# Reshaping a nanobody against a cupin protein

Our target is a cupin type-2 domain-containing protein from Alphaproteobacteria: MIGIAEIAPNVSIGRHTHPGPESGYLIEGGFELLIDGEAPRMLKAGDSYKVPPRTVHDAKTGPEGAKVIATYVVEKGQPIASPAK

The starting nanobody, numbered sequentially along its chain: QVQLVESGGGLVQAGGSLTLSCVASGRTDSLNAAGWFRQAPGKEREFVAAILLSLGSTNYADSVKGRFTISRDDAKNTVYLQMNSLKPEETAVYYCAASDNFVLIPKDDRYDYWGQGTQVTVSS

Here is the predicted structure of the unmutated complex.
């Protein structure tokens, strides 16, 4: 599944997981990618990222917000995202 | 195919409260965002609030922050807008909208599905 995410400035999208891997490319703006077990990464337009399956992560947008194109590898019938603590 | 049906509109006195509901049906497992927009007579449709359905993150128009709350009940495929301290200028048709994408920006052309709207009238 491939999709677009467009998030307002200075927003946390919330800690969550995906059942399969996520691959993303930042089109506009920027965000801090917070993957449990990894150092925080500041991403800007032109950067790409990967999140392993079932790995808790969050994204916190900066003052320009963020527009991202992302692919999610999920089985039919599985939710794309699930909240985590 | 997703259908959205708003309810809960009506007449309320200024300073009063009202809760709008939006029930989604059809292929709702593809939805990742929902929001509320409103349009007063002679004005452009304006953003009110949005929520990421599975994640719970929200965004509000500045004019409603602290008075309106968007929420959802995933088990009922329902999104709510709690409106408190209503003002006469908030008289409008309120529309529920939803997207297959993760959308938390105040742009109506990013929403794929729309309800028919529910009228809210705030008397002074």
């Amino acid at each position: 599944m491939i999709g677009i995410a467009e998030i307002a400035p200075n927003v946390s999208i919330g800690r969550h997981t995906h059942p399969g891997p996520e691959s993303g490319y930042l089109i506009e703006g920027g965000f801090e990618l917070l993957i449990d077990g990894e150092a925080p990464r500041m991403l800007k337009a032109g950067d790409s990222y990967k999140v392993p399956p079932r790995t808790v992560h969050d994204a916190k947008t900066g003052p320009e917000g963020a527009k991202v194109i992302a692919t999610y590898v999920v089985e039919k019938g599985q939710p794309i995202a699930s909240p985590a603590k | 195919q997703v259908q959205l049906v708003e309810s809960g509109g009506g007449l309320v006195q200024a300073g009063g409260s009202l809760t709008l509901s939006c029930v989604a049906s059809g292929r709702t497992d593809s939805l990742n965002a929902a929001g509320w927009f409103r349009q007063a007579p002679g004005k452009e449709r304006e953003f009110v609030a949005a929520i990421l359905l599975s994640l719970g993150s929200t965004n509000y128009a500045d004019s409603v922050k602290g008075r309106f709350t968007i929420s959802r009940d995933d088990a009922k495929n329902t999104v709510y807008l709690q409106m408190n301290s209503l003002k006469p200028e908030e008289t409008a048709v309120y529309y529920c909208a939803a997207s297959d994408n993760f959308v938390l920006i105040p742009k109506d052309d990013r929403y794929d599905y729309w309800g028919q709207g529910t009228q809210v009238t705030v008397s002074s």

Every structure and binding effect here is computed, and none is measured.

## N101R + F102W

We begin in the binder's CDR3. N101 rests on target I4 and hydrogen-bonds to its backbone, while F102 lies against target A5 and I80 and pairs backbones with E6. This candidate is predicted to bind more weakly than the starting design, our baseline. It has no reliable pose, so we cannot tell which larger side chain is responsible.

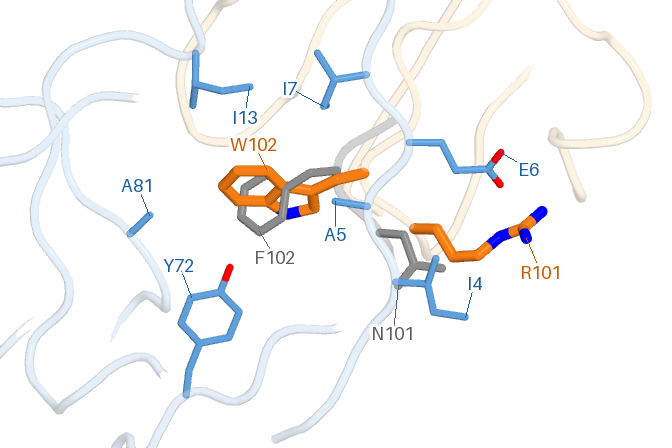
N101R + F102W near target I4, A5 and E6, with old side chains gray, new ones orange and the target blue. Here and below, any dashes link polar atoms that lie close in one sampled model; the description keeps to bonds found in a majority of the models.

## S57T + F102W

Now the same tryptophan accompanies a mutation at CDR2's S57, which touches target I13 and hydrogen-bonds to the S12 and I13 backbones. The pair outperforms in silico and becomes the baseline. T57 keeps only the I13 contacts, while W102 trades I80 for A81 and adds a backbone bond to I4. Tryptophan evidently can fit, which casts suspicion on the earlier N101R.

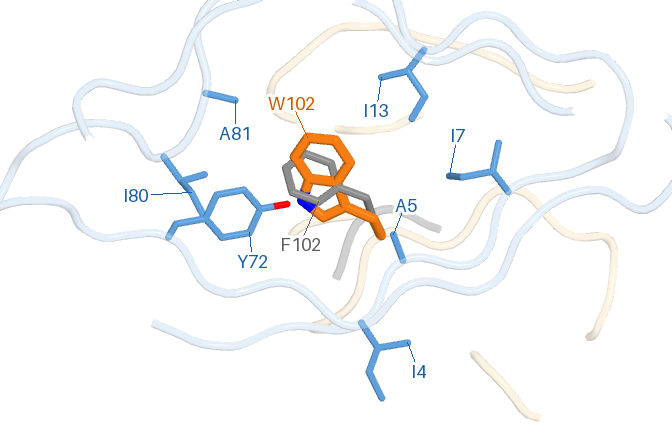
F102W beside target I4, A5, I80 and A81.

## S54A + W102F

Binder S54, in CDR2, grazes target A81 and P83, and W102 leans on A5 and A81. Predicted binding is essentially unchanged, so the baseline stays. Phenylalanine returns to I80 and keeps the I4 and E6 backbone bonds, suggesting that either ring can serve.

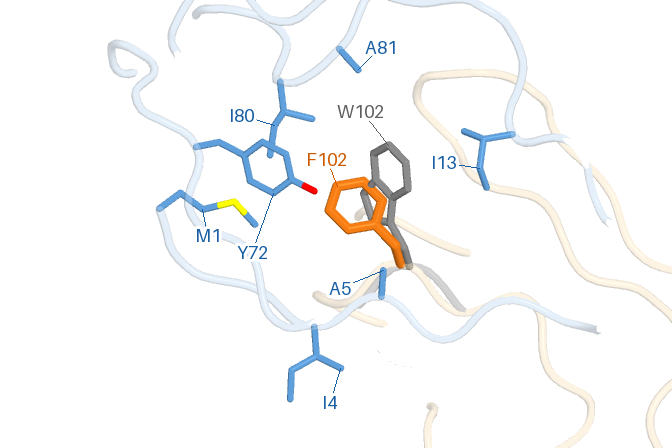
W102F among target A5, I80 and A81.

## L52M + I105M

In CDR2, L52 brushes target I7 and I13. In CDR3, I105 sits on E6 and I7. Installing methionines is computed to be unfavorable. M52 remains peripheral and M105 additionally reaches A8, so lost packing is no explanation. Perhaps these flexible chains cost more to hold still than branched ones.

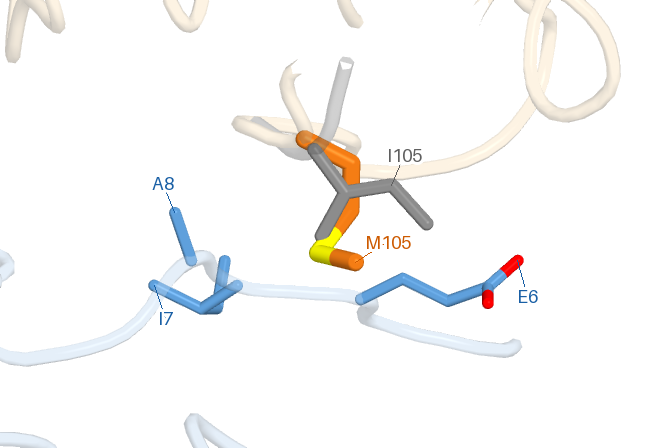
I105M along target E6, I7 and A8.

## L55P + T57V + L104M + R110G

Binder L55 covers target H16, A81 and P83, and T57 bonds to I13. L104 touches I7 and pairs backbones with E6 and A8, while R110 forms a salt bridge with E6. The candidate underperforms badly in silico, with no dependable pose. Removing a hydroxyl and a positive charge could both hurt, as could constraining CDR2 with proline.

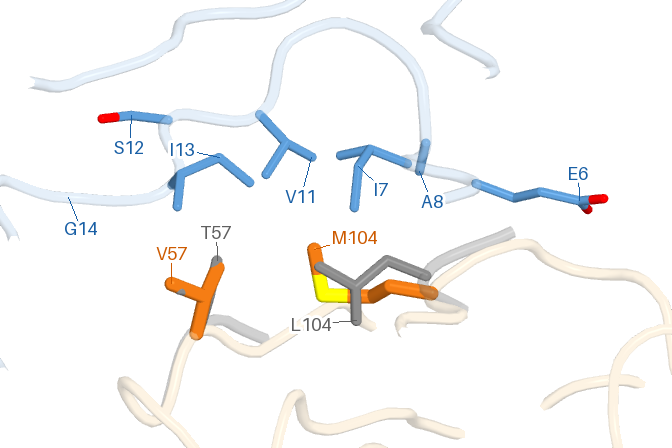
L104M + T57V near target I7, A8 and I13.

## W102K + V103T

Here we replace the ring resting on target A5 and A81, along with its neighbor V103, which only skims E6. The result is predicted to bind far more weakly, and its placement is uncertain. A charged lysine is probably a poor match for that nonpolar patch, though threonine may contribute.

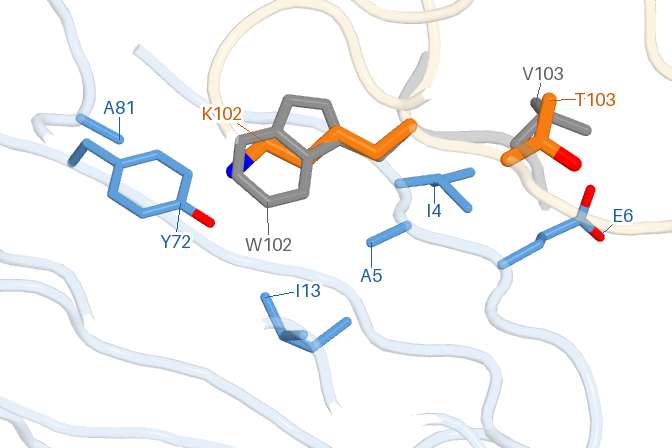
W102K + V103T around target A5, E6 and A81.

## N32V + I105Y

N32, in CDR1, has no lasting target contact, whereas I105 lies on E6 and I7. These mutations are computed to be strongly unfavorable. Y105 contacts A8 instead, and W102 loses its backbone bond to I4. The bulky ring may displace CDR3, or V32 may act indirectly.

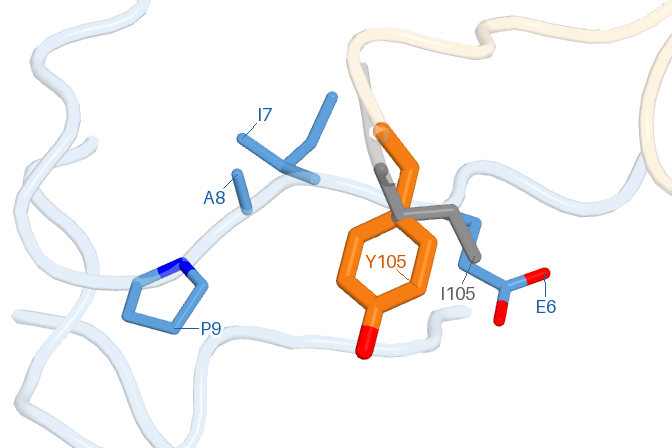
I105Y beside target E6, I7 and A8.

## L55I + N59V + I105L + R110H

In CDR2, L55 meets target H16, A81 and P83, and N59 grazes A8. In CDR3, I105 and R110 both engage E6. In silico, this candidate draws level with the baseline and does not replace it. I55 adds I13 and S82, V59 finds V11, L105 swaps I7 for A8, and H110 hydrogen-bonds to E6. The added packing may offset the lost salt bridge.

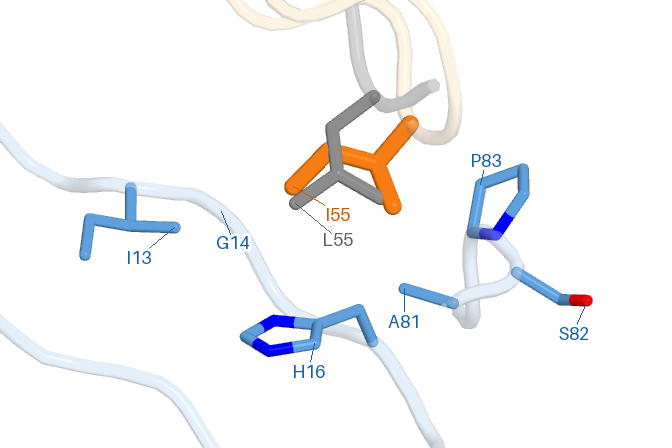
L55I among target I13, H16, A81 and P83.

## L52Y + W102K

Binder L52 lightly touches target I7 and I13, while W102 supplies both packing and backbone bonds. Much weaker binding is predicted. Y52 settles on I13, but K102 touches only E6, losing those bonds, and L104 lets go of I7 and A8. This suggests that the ring at 102 helps seat the whole loop.

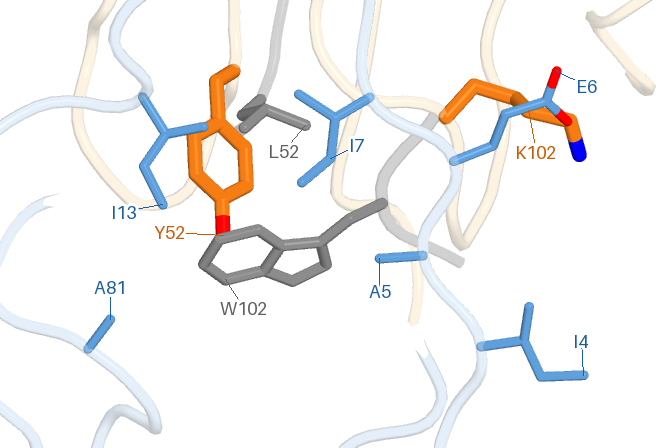
L52Y + W102K near target A5, E6 and I13.

## N59D + R110H

N59 sits at the fringe by target A8, and R110 pairs with E6. This combination underperforms in silico. D59 stays marginal, and H110 again offers a hydrogen bond in place of the salt bridge. This time no new packing compensates, and the added negative charge may also cost something.

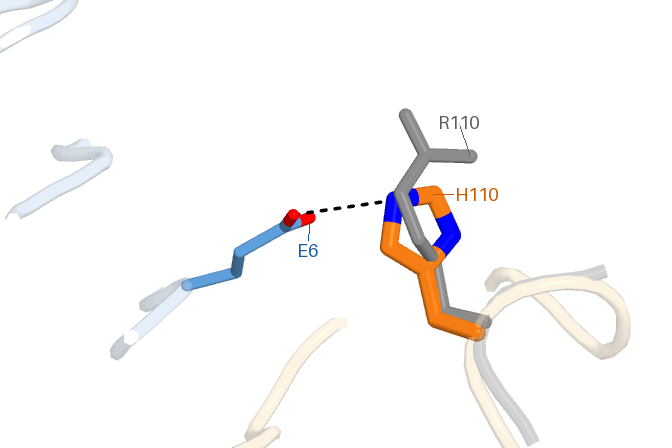
R110H beside target E6.

## N32D + L52F + W102F + I105T

Binder N32 stands clear of the target, L52 skims I7 and I13, W102 covers A5 and A81, and I105 covers E6 and I7. The set is computed to be highly unfavorable, without a credible pose. Since F102 has been tolerated, the other mutations are likelier culprits, including polar threonine against nonpolar I7.

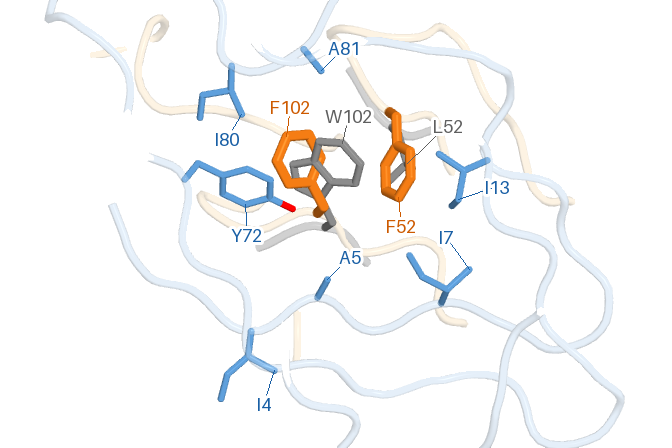
L52F + W102F near target A5, I7, I13 and I80.

## A33S + W102F + V103L + D108E

Neither A33 in CDR1 nor D108 in CDR3 holds a target contact. W102 rests on A5 and A81, and V103 just reaches E6. This candidate is predicted to bind more tightly, and we carry all four mutations forward. F102 now spans M1, A5 and I80, L103 packs against E6, and L55 gains S82. Fuller packing is a plausible reason, though no mutation is isolated.

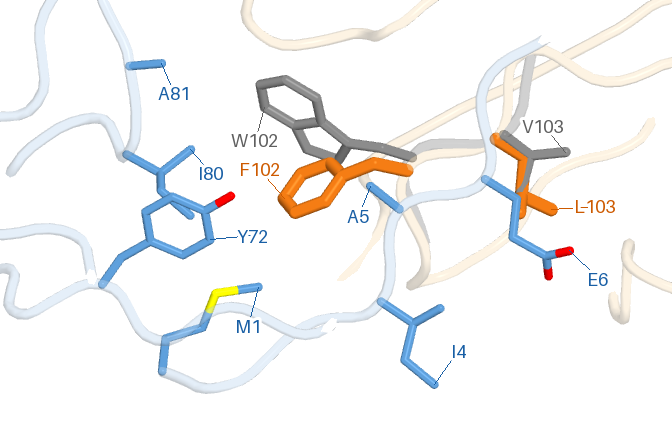
W102F + V103L by target M1, A5, E6 and I80.

## S54I + I105S

Binder S54 now skirts target I80 and A81, while I105 still lies over E6 and I7. Against the new baseline, this pair underperforms severely in silico and yields no trustworthy pose. Serine gives up hydrophobic surface, and isoleucine may crowd the target loop.

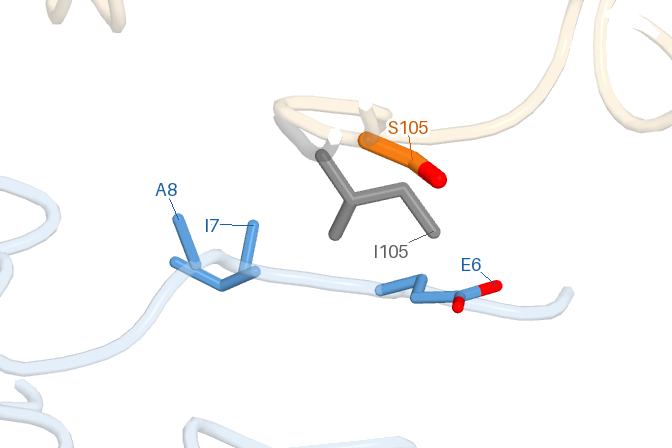
I105S near target E6, I7 and A8.

## F102Y + L103N + I105R + R110E

F102 contacts target M1, A5 and I80, and the other three binder residues all touch E6. The candidate is predicted to bind far more weakly, with its pose unresolved. Nonpolar side chains become more polar, and glutamate at 110 would be expected to repel E6.

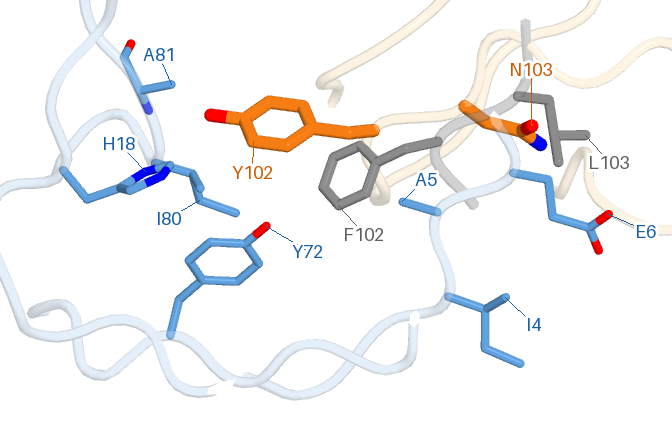
F102Y + L103N around target A5, E6 and I80.

## L55Y + R110K

L55 spreads over target H16, A81, S82 and P83, and R110 makes the E6 salt bridge. The computed effect is neutral, leaving the baseline in place. Y55 trades S82 and P83 for I13, H18 and a hydrogen bond to Y72, while K110 preserves the bridge. Both positions seem to accept alternatives that do a similar job.

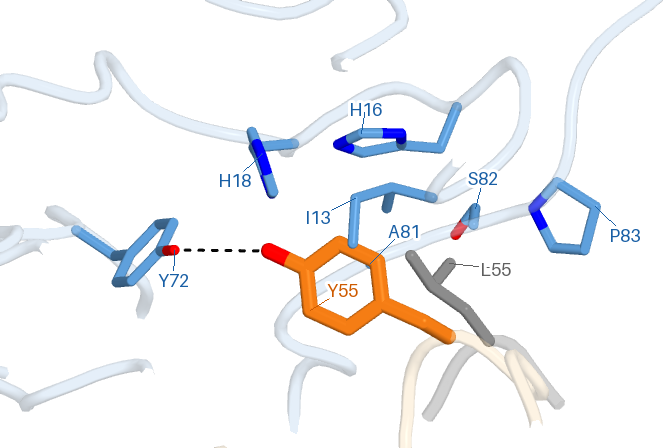
L55Y among target I13, H16, H18 and Y72.

## L55T + T57K + L104D + R110T

L55 and T57 hold CDR2 against target H16 and I13, while L104 and R110 hold CDR3 against I7 and E6. Replacing them is computed to be very unfavorable, and no clear pose emerges. Aspartate beside I7 and acidic E6 looks especially costly, but several anchors change at once.

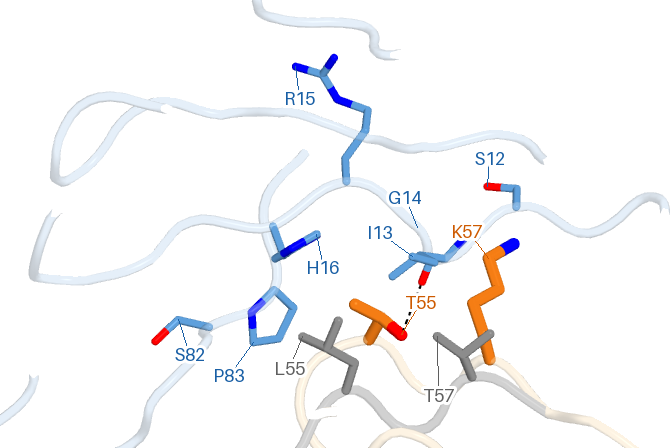
L55T + T57K near target I13, H16 and P83.

## S54A + E108D

Binder S54 grazes target I80 and A81, and E108 makes no persistent contact. The pair outperforms in silico and becomes our baseline. A54 also brushes P83, while D108 stays off the target. Alanine may suit this nonpolar edge, but its earlier pairing was neutral, and the contacts do little to explain the gain.

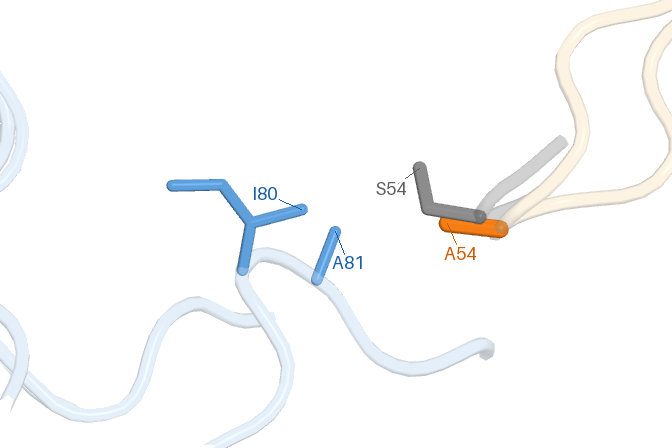
S54A beside target I80 and A81.

## N32S + I105L

N32 now faintly touches target M1 and I80, and I105 remains on E6 and I7. This candidate is predicted to bind much more weakly. S32 has no steady contact, and L105 shifts from I7 to A8. Because L105 appeared in a neutral candidate, either losing N32 matters or those earlier partners masked leucine's cost.

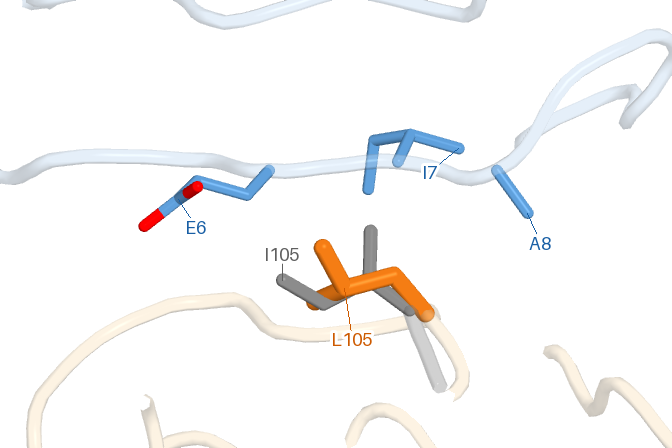
I105L along target E6, I7 and A8.

## The design with A33S + S54A + S57T + V103L

Our best design carries these four net mutations. It has a confidently modelled interface and is predicted to bind far more tightly than the start.

Its sequence is: QVQLVESGGGLVQAGGSLTLSCVASGRTDSLNSAGWFRQAPGKEREFVAAILLALGTTNYADSVKGRFTISRDDAKNTVYLQMNSLKPEETAVYYCAASDNFLLIPKDDRYDYWGQGTQVTVSS

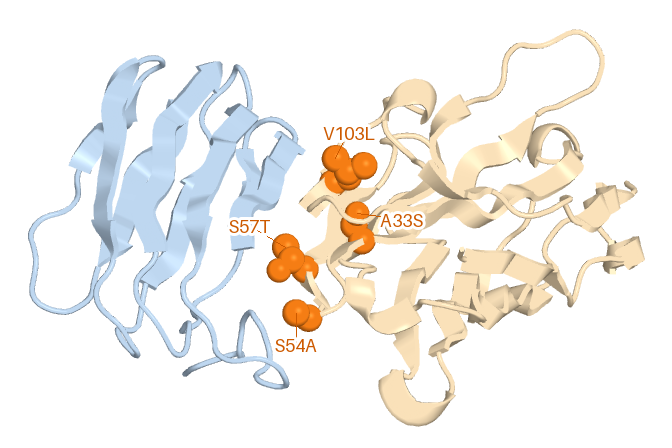
The final complex, with the target pale blue, the binder pale orange and side chains differing from the start as orange spheres.

So what does this target want? The predictions favor a CDR3 that pairs backbones with target I4, E6 and A8 through binder positions 102 and 104. They favor phenylalanine or tryptophan at 102, where the final ring meets M1, A5, Y72 and I80. Around it, they favor N101 against I4, leucines at 103 and 104, isoleucine at 105 over I7, and arginine or lysine at 110 facing E6.

In CDR2, the predictions favor a sizable hydrophobic or aromatic residue at 55 against H16 and A81, a small one at 54, and threonine at 57 bonding to the I13 backbone.

They disfavor lysine at 102, polar or bulky replacements at 105, acidic residues near E6, and replacing L52 or N32. Each warning comes from combined mutations, so the individual costs remain inferences.